Tuning a minibinder against a Sel1 repeat-containing protein

The target was a Sel1 repeat-containing protein from Brucellaceae, and the sequence used may be just one domain of it.

Target sequence: MVQSQSLLQRDKPATQDRILLELGLKYAIGRDCEIDVVEAHKWLNIAAIRGNQKAARMRNQVAATMSKSELAAALRGARDWMNAH

Starting binder, 93 residues: MSKKEQLEKIQEDFNEAFDKLGNISKKDKEKAKKELKGVLEKIGDEPLPDKEKRKLVYDFVERVLKDNPETMSEEDEEIVLLAYLRAILILTR

Predicted complex (target, then binder):
Amino acid sequence: MVQSQSLLQRDKPATQDRILLELGLKYAIGRDCEIDVVEAHKWLNIAAIRGNQKAARMRNQVAATMSKSELAAALRGARDWMNAH
Amino acid sequence: MSKKEQLEKIQEDFNEAFDKLGNISKKDKEKAKKELKGVLEKIGDEPLPDKEKRKLVYDFVERVLKDNPETMSEEDEEIVLLAYLRAILILTR
């Protein structure tokens, strides 16, 4: 499965927004890491802002489970990252 | 939500997702729904560690995607992935 058709499509060249989507999803489902909805939202949101509509839909699902303080932290993290890059 | 309600919500979300899939036969959709019911019953009936509960759902989703790699559109895969993400969030939040 992972080689040909993983949970994320890896047979196409990685764009930065696809890399960010994959990173956000990794934190959201806890693949090879502890689940972290703040990191998940941050990376999915950055990908969504760059035009990735799948990331936007996933971000919205993660956001629906988050507290206001978690959302604020994720939004600050995304803004800080985008301002530095 | 109670544990029973959480598992019922997960089943409902996946059933809705499977019904939306355009390239999967009704027989295969029904098979997937029954398989998930068994997975969720195991999660509900056994004192499993949280990581094992998540692995059971992951393995189920992998089978759905693997068994239908050439018949699932990118849109269909997203529908399944969104249901999977919601299930993990329900189990952990």
């Amino acid at each position: 499965m992972v080689q040909s058709q993983s949970l994320l499509q890896r047979d196409k060249p990685a764009t930065q927004d696809r890399i960010l989507l994959e990173l956000g999803l990794k934190y959201a489902i806890g693949r090879d890491c502890e689940i972290d909805v703040v990191e998940a939202h941050k990376w999915l949101n950055i990908a969504a802002i760059r035009g990735n509509q799948k990331a936007a839909r996933m971000r919205n699902q993660v956001a629906a489970t988050m507290s206001k303080s978690e959302l604020a932290a994720a939004l600050r993290g995304a803004r800080d990252w985008m301002n530095a890059h | 939500m109670s544990k029973k309600e959480q598992l019922e919500k997960i089943q409902e979300d996946f059933n809705e997702a499977f019904d939306k899939l355009g390239n999967i036969s009704k027989k295969d959709k029904e098979k997937a729904k029954k398989e998930l019911k068994g997975v969720l019953e195991k999660i509900g009936d056994e004192p499993l560690p949280d990581k094992e509960k998540r692995k059971l759902v992951y393995d189920f989703v992998e089978r759905v995607l693997k068994d239908n790699p050439e018949t699932m559109s990118e849109e269909d895969e997203e529908i399944v992935l969104l249901a999977y993400l919601r299930a993990i969030l329900i189990l952990t939040r």

The site was mostly helical. It offered the hydrophobic side chains of target L7, I29, I35, V37, M58 and V62, the polar Q61 and T65, the basic K54 and R57, and the acidic E34 and E70. The binder met it with its third and fourth helices and its C-terminal residue. All structures and binding changes described here came from computational predictions, and none was measured. Each variant was built on the best design so far, called the reference, and compared with it.

The first substitution was R86->K, on the binder's fourth helix, where the arginine only grazed target Q61. The predicted binding outlook was negative, and the starting design remained the reference. The lysine did rest against Q61, so the contacts did not explain the decline.

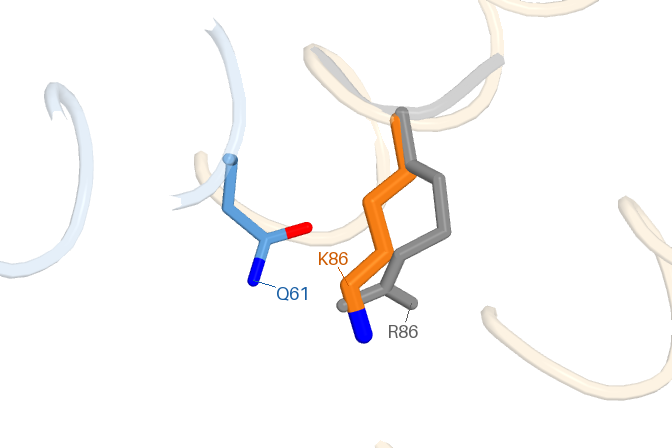
R86->K beside target Q61, with the old side chain in gray, the new one in orange and target residues in blue. Each close-up shows one of several predicted models, with close polar atoms joined by dashes; the discussion ignores those that don't recur across predictions.

L65->Y + L81->E replaced two binder leucines. L65, on the third helix, had touched target L7, while L81, on the fourth, had touched target L7 and M58. Engineered into the reference, the pair tightened predicted binding, and both were carried forward. E81 formed a salt bridge with target K54 and still lay against M58, whereas Y65 found no stable partner. Binder R86 settled against target Q61, and binder Y58 and Y84 lost touch with target L7. An acid beside a target lysine was a plausible source of the gain, though the two substitutions were not separated.

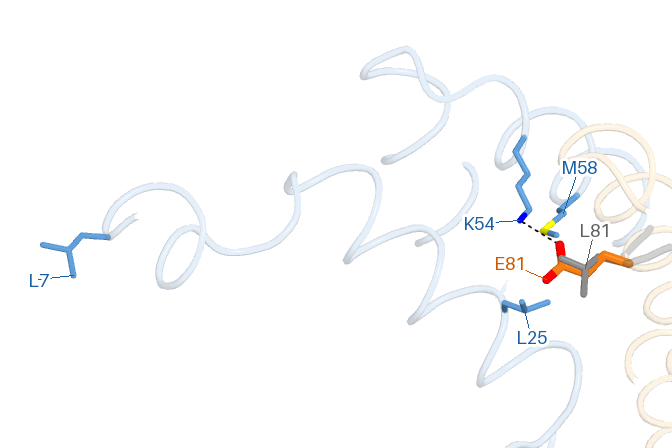
L81->E with target L7, L25, K54 and M58.

Next came R54->I + L89->S. Binder R54, on the third helix, had leaned on target I35, and L89, on the fourth, had covered target Q61, V62 and T65. The pair appeared to impair predicted binding severely. I54 still reached I35, but the serine only brushed Q61 and T65. The binder shifted, gaining a salt bridge from its K51 to target E34 but losing contacts made by its L82, I88 and T92. A small polar residue probably could not fill the leucine's place, although I54 may have contributed.

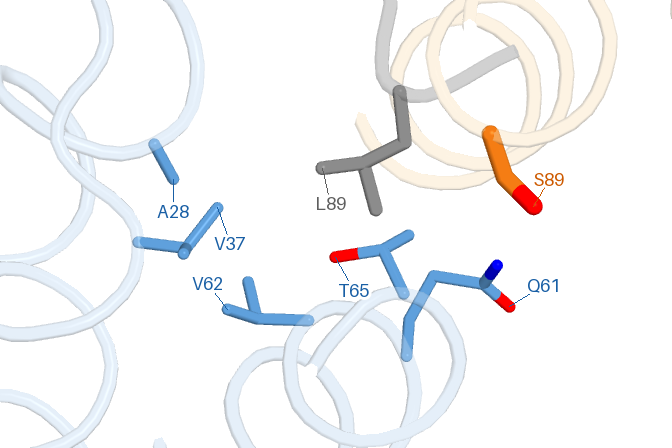
L89->S with target A28, V37, Q61, V62 and T65.

R86->L + I88->V altered two fourth-helix residues, which had rested on target Q61 and I29 respectively. With both present, predicted binding appeared greatly diminished. The binder could no longer be placed with confidence, leaving no reliable contacts to read. Valine may have been too short to reach I29, or leucine a poor neighbor for the polar Q61.

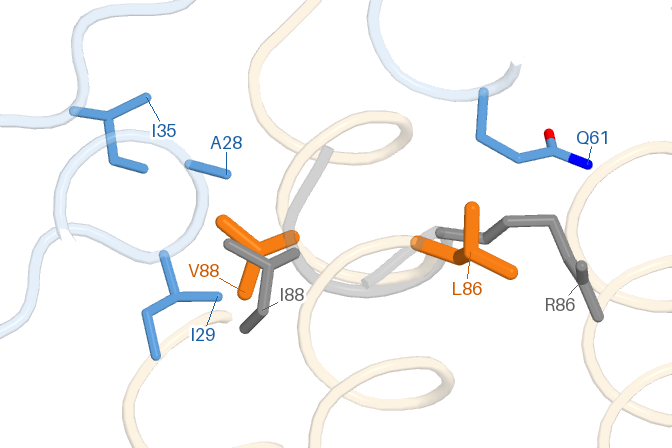
R86->L + I88->V with target A28, I29, I35 and Q61.

In Y84->M + R86->K, the binder gave up a tyrosine that lay against target I29, along with the arginine beside target Q61. This variant was predicted to bind much more loosely. K86 made a backbone hydrogen bond with Q61, but M84 held no lasting contact. The binder moved, and its E81, L89 and R93 lost target M58, V62 and V37 respectively. A flexible methionine may have been a poor stand-in for the broad ring, though R86->K had also been unfavorable alone.

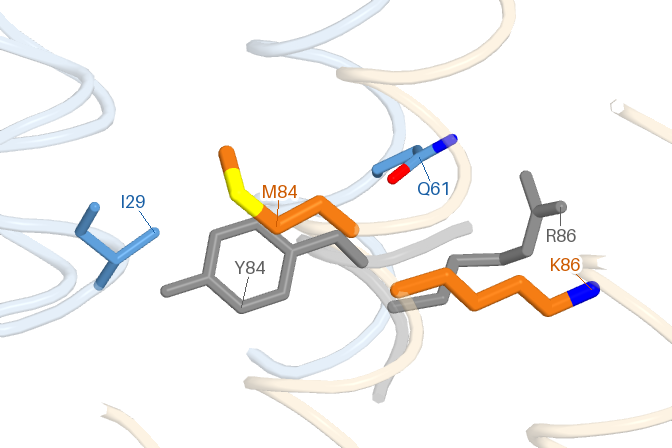
Y84->M + R86->K with target I29 and Q61.

R54->Y + L82->M + R86->K changed three contacting residues. Binder R54 had touched target I35, L82 had sat against target R57, M58 and Q61, and R86 had touched Q61. The computed outlook was positive, and all three entered the reference. Each new residue kept its predecessor's partners, while binder Y84 regained target L7 and binder E81 lost target M58. An aromatic ring could suit I35, and methionine could mold itself around three long side chains. Since R86->K had hurt alone, the gain may have come from the other two or from the combination.

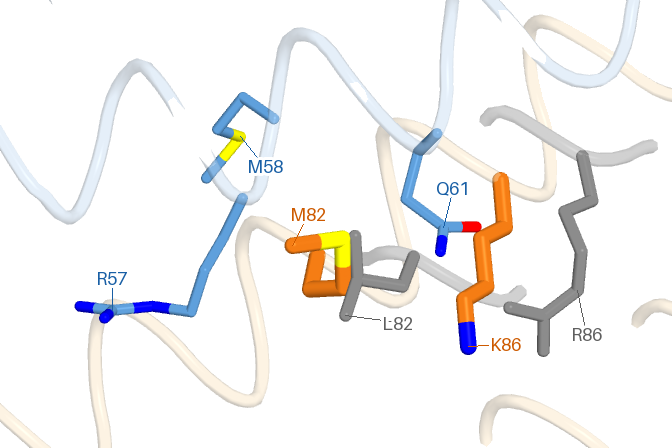
L82->M + R86->K with target R57, M58 and Q61.

Y58->A removed a large ring from the binder's third helix. That tyrosine had touched target L7 at the start, but by now had no consistent partner. Introduced into the reference, the substitution strengthened predicted binding and was kept. The alanine made no steady contact either, but binder K51 gained a salt bridge with target E34. Shedding unused bulk for a residue that favors helices may have let this helix settle better.

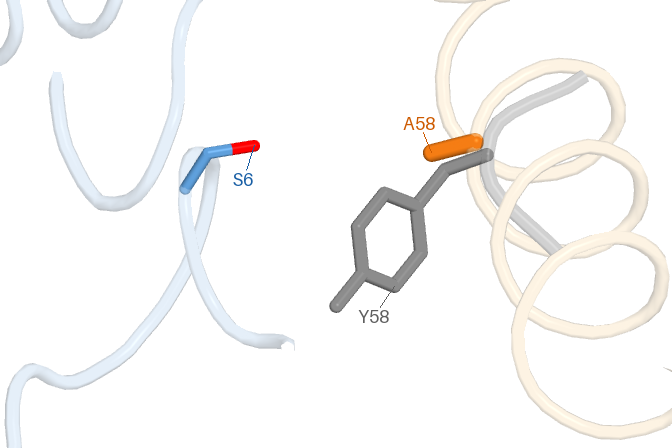
Y58->A near target S6.

K51->R + E77->D + E81->K then changed three charged binder residues. K51 had paired with target E34, E77 had grazed target S6, and E81 had touched target L7 while pairing with target K54. The combination appeared to weaken binding in the model. R51 and D77 had no stable partners, and K81 turned to target E22 and L25. The binder shifted, and its R93 lost its hold on target V37, T65 and E70. The new salt bridge from K81 to E22 apparently did not make up for those lost.

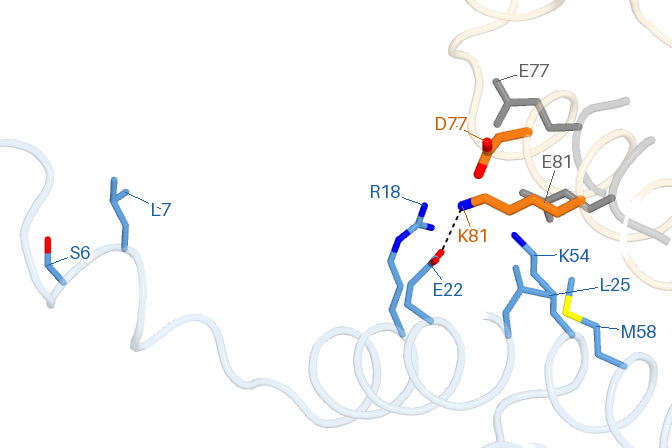
E81->K + E77->D with target S6, L7, R18, E22, L25, K54 and M58.

E62->F + E81->S exchanged two binder glutamates. E62 had no regular target contact, while E81 had engaged target L7 and K54. In their presence, predicted binding appeared sharply reduced, and no trustworthy pose emerged. Serine may have been too short to cover that spot, or the phenylalanine may have disturbed the binder itself.

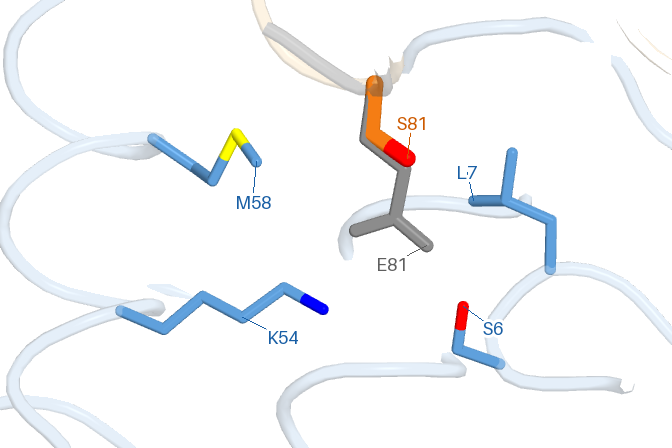
E81->S, laid onto the earlier design's pose, with target S6, L7, K54 and M58.

E74->D + E77's neighbor aside, the fourth helix was changed next at two positions, in E74->D + Y84->D. Binder E74 had no steady partner, and Y84 had rested on target I29. The result was a far looser predicted complex. D74 remained out of contact, and D84 scarcely reached I29. Putting a short, charged side chain against a hydrophobic one was the likelier cause, though it was not tested alone.

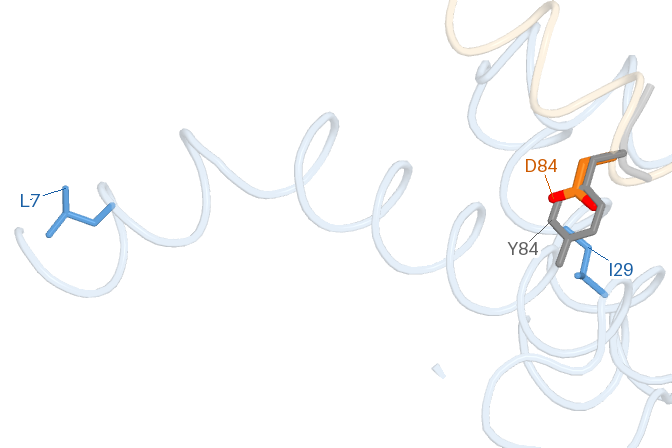
Y84->D with target L7 and I29.

V61->A trimmed a third-helix valine that had touched target L7 in the starting design but no longer did so consistently. Its predicted effect on binding was negative. The alanine also stayed clear of the target, and binder T92 even gained a contact with target I35. The interface offered no explanation, so the valine may have mattered for packing within the binder.

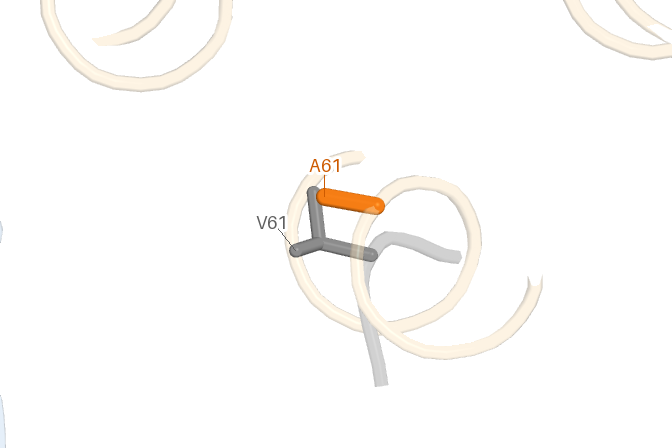
V61->A, with no target residue close enough to be drawn.

E78->K reversed a charge on the binder's fourth helix, where the glutamate had lain against target K54 and formed a salt bridge with target R57. Placed in the reference, it loosened predicted binding drastically. The model found no convincing placement for the binder. The likely reason was that an attraction had become a repulsion, with lysine facing two positive side chains.

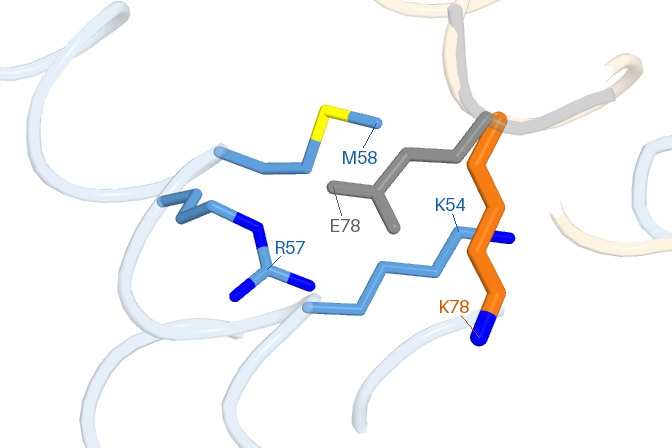
E78->K, laid onto the earlier design's pose, with target K54, R57 and M58.

E81->Q took the charge from the binder glutamate that touched target L7 and paired with target K54. It appeared to have essentially no effect on predicted binding, and the reference kept E81. The glutamine made only light contact with target L25 and M58. The salt bridge therefore seemed dispensable, which cast doubt on it as the explanation for the earlier gain from L65->Y + L81->E.

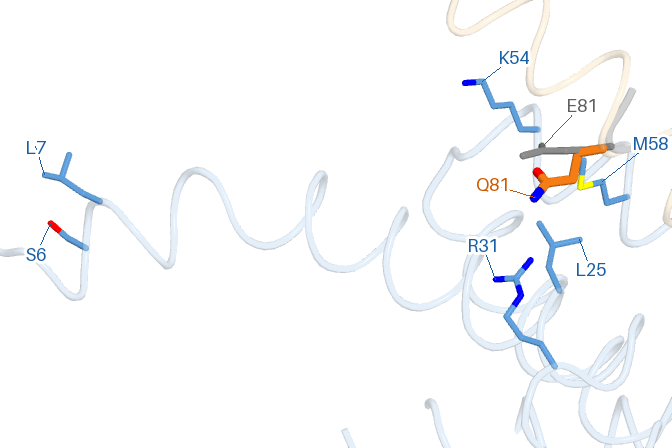
E81->Q with target S6, L7, L25, R31, K54 and M58.

E74->K reversed the charge of a binder residue with no persistent target contact. With this substitution, computed binding appeared much weaker. The lysine sat close to target R18. Binder E78 lost its salt bridge with target R57, and binder R93 lost both target V37 and its hydrogen bond to the backbone of target T65. Repulsion from R18 probably unsettled the wider interface, showing how charge can matter without direct contact.

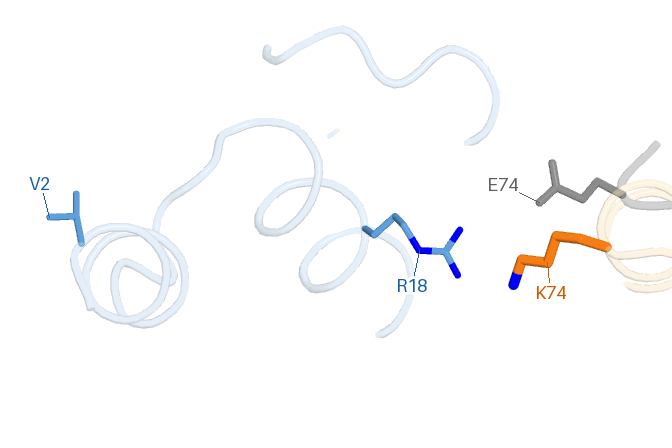
E74->K with target V2 and R18.

Y84->L + R93->Y replaced the binder tyrosine on target I29 and the C-terminal arginine. R93 had lain against target V37 and T65, hydrogen-bonded to the T65 backbone and paired with target E70. The variant was predicted to bind far more weakly, and its position on the target was uncertain. Tyrosine could not have reproduced the salt bridge, and leucine may have covered I29 less well than the ring had.

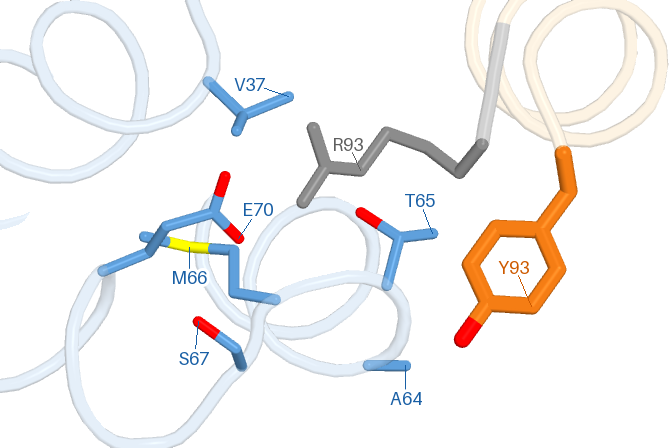
R93->Y with target V37, A64, T65, M66, S67 and E70.

In E62->K + E77->Q + R93->A, binder E62 had been without a partner, E77 had brushed target S6, and R93 had engaged target V37, T65 and E70. The modelled outlook was strongly negative. None of the new residues made a lasting contact, the binder shifted, and its K51 parted from target E34. Losing the arginine's packing, hydrogen bond and salt bridge at once was the most obvious explanation, though removing two acids may have added to the damage.

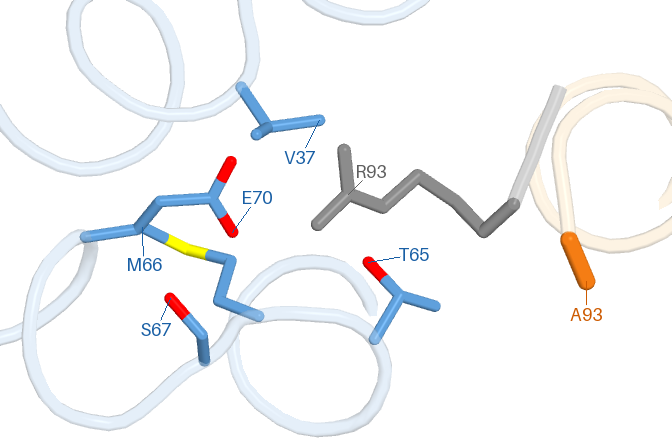
R93->A with target V37, T65, M66, S67 and E70.

Y54->L + E78->Q + L89->Y spanned the interface. Binder Y54 had contacted target I35, E78 had engaged target K54 and R57, and L89 had covered target Q61, V62 and T65. Built into the reference, the three greatly weakened predicted binding. No dependable pose remained. Glutamine could not form the salt bridge with R57, and tyrosine may have been too bulky for the leucine's place, but the effects could not be separated.

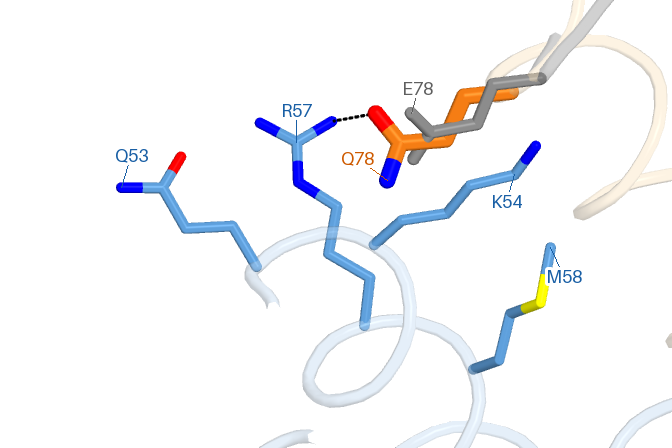
E78->Q with target Q53, K54, R57 and M58.

M82->R changed the binder methionine nestled against target R57, M58 and Q61. It appeared to damage predicted binding badly, and the model could not settle on a placement. Arginine would have brought positive charge next to R57 and onto the hydrophobic M58, a spot that had accommodated both leucine and methionine.

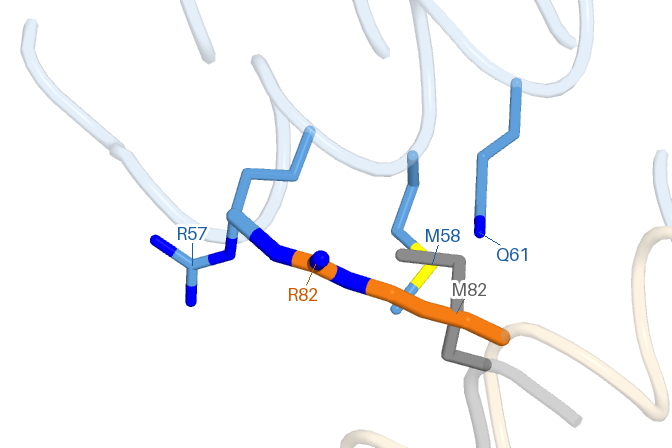
M82->R with target R57, M58 and Q61.

P69->R + E78->A + Y84->I combined a binder loop proline that had no steady contact, the glutamate facing target K54 and R57, and the tyrosine on target I29. In their presence, predicted binding appeared heavily diminished. R69 found no partner, A78 touched K54 but could not pair with R57, and I84 only skimmed target L7 and I29. The lost salt bridge and thinner packing probably both counted, and removing the proline may have altered the loop.

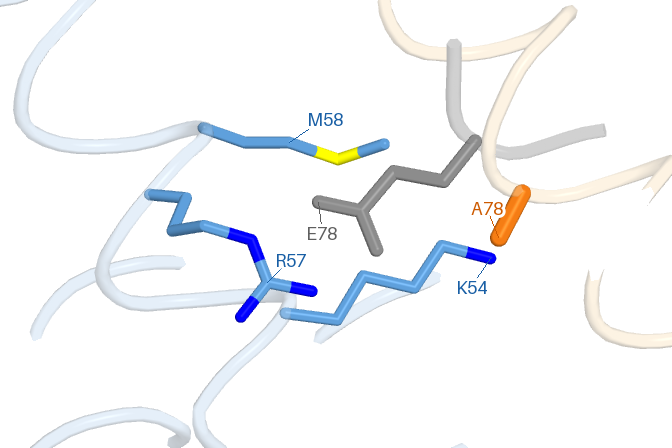
E78->A with target K54, R57 and M58.

The best design overall was the reference established by Y58->A. It carried R54->Y + Y58->A + L65->Y + L81->E + L82->M + R86->K and was predicted to bind far better than the starting design, with a confidently modelled interface.

Final sequence: MSKKEQLEKIQEDFNEAFDKLGNISKKDKEKAKKELKGVLEKIGDEPLPDKEKYKLVADFVERVYKDNPETMSEEDEEIVEMAYLKAILILTR

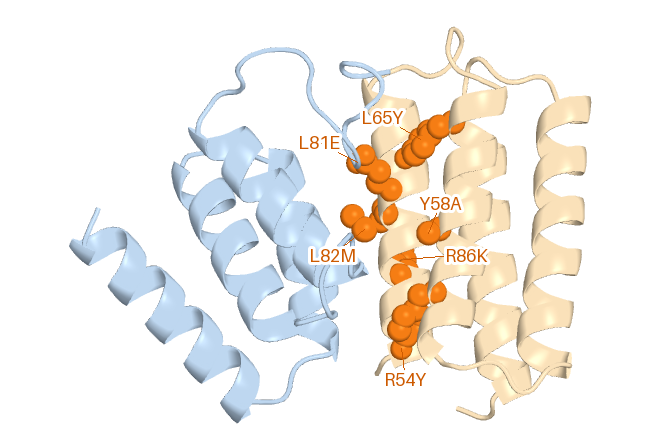
The final complex, with the target in pale blue, the binder in pale orange and side chains that differ from the start as orange spheres.

For this target, the predictions favored a largely hydrophobic face on the binder's fourth helix. Binder position 82 suited an uncharged residue such as methionine against target R57, M58 and Q61. Binder Y84 and I88 covered target I29, L85 met target M58 and V62, and L89 lay over target Q61, V62 and T65. Every variant that altered 84, 88 or 89 fared much worse, though always alongside other substitutions, and L85 was never varied. From the third helix, Y54 and Y65 ended up against target I35 and L7, while the predictions preferred alanine to tyrosine at 58 and valine to alanine at 61.

Around that face, the predictions favored matched charges: glutamate at binder 78 for target K54 and R57, an acid at binder 74 near target R18, and arginine at binder 93 for target V37, T65 and E70. Binder K51 added a salt bridge to target E34, and position 81 accepted glutamate or glutamine about equally. The clearest thing to avoid was positive charge at binder 74, 78 or 82, where one substitution sufficed to cause a large predicted loss. Stripping away R93 or shrinking the side chains on the hydrophobic face also looked unfavorable.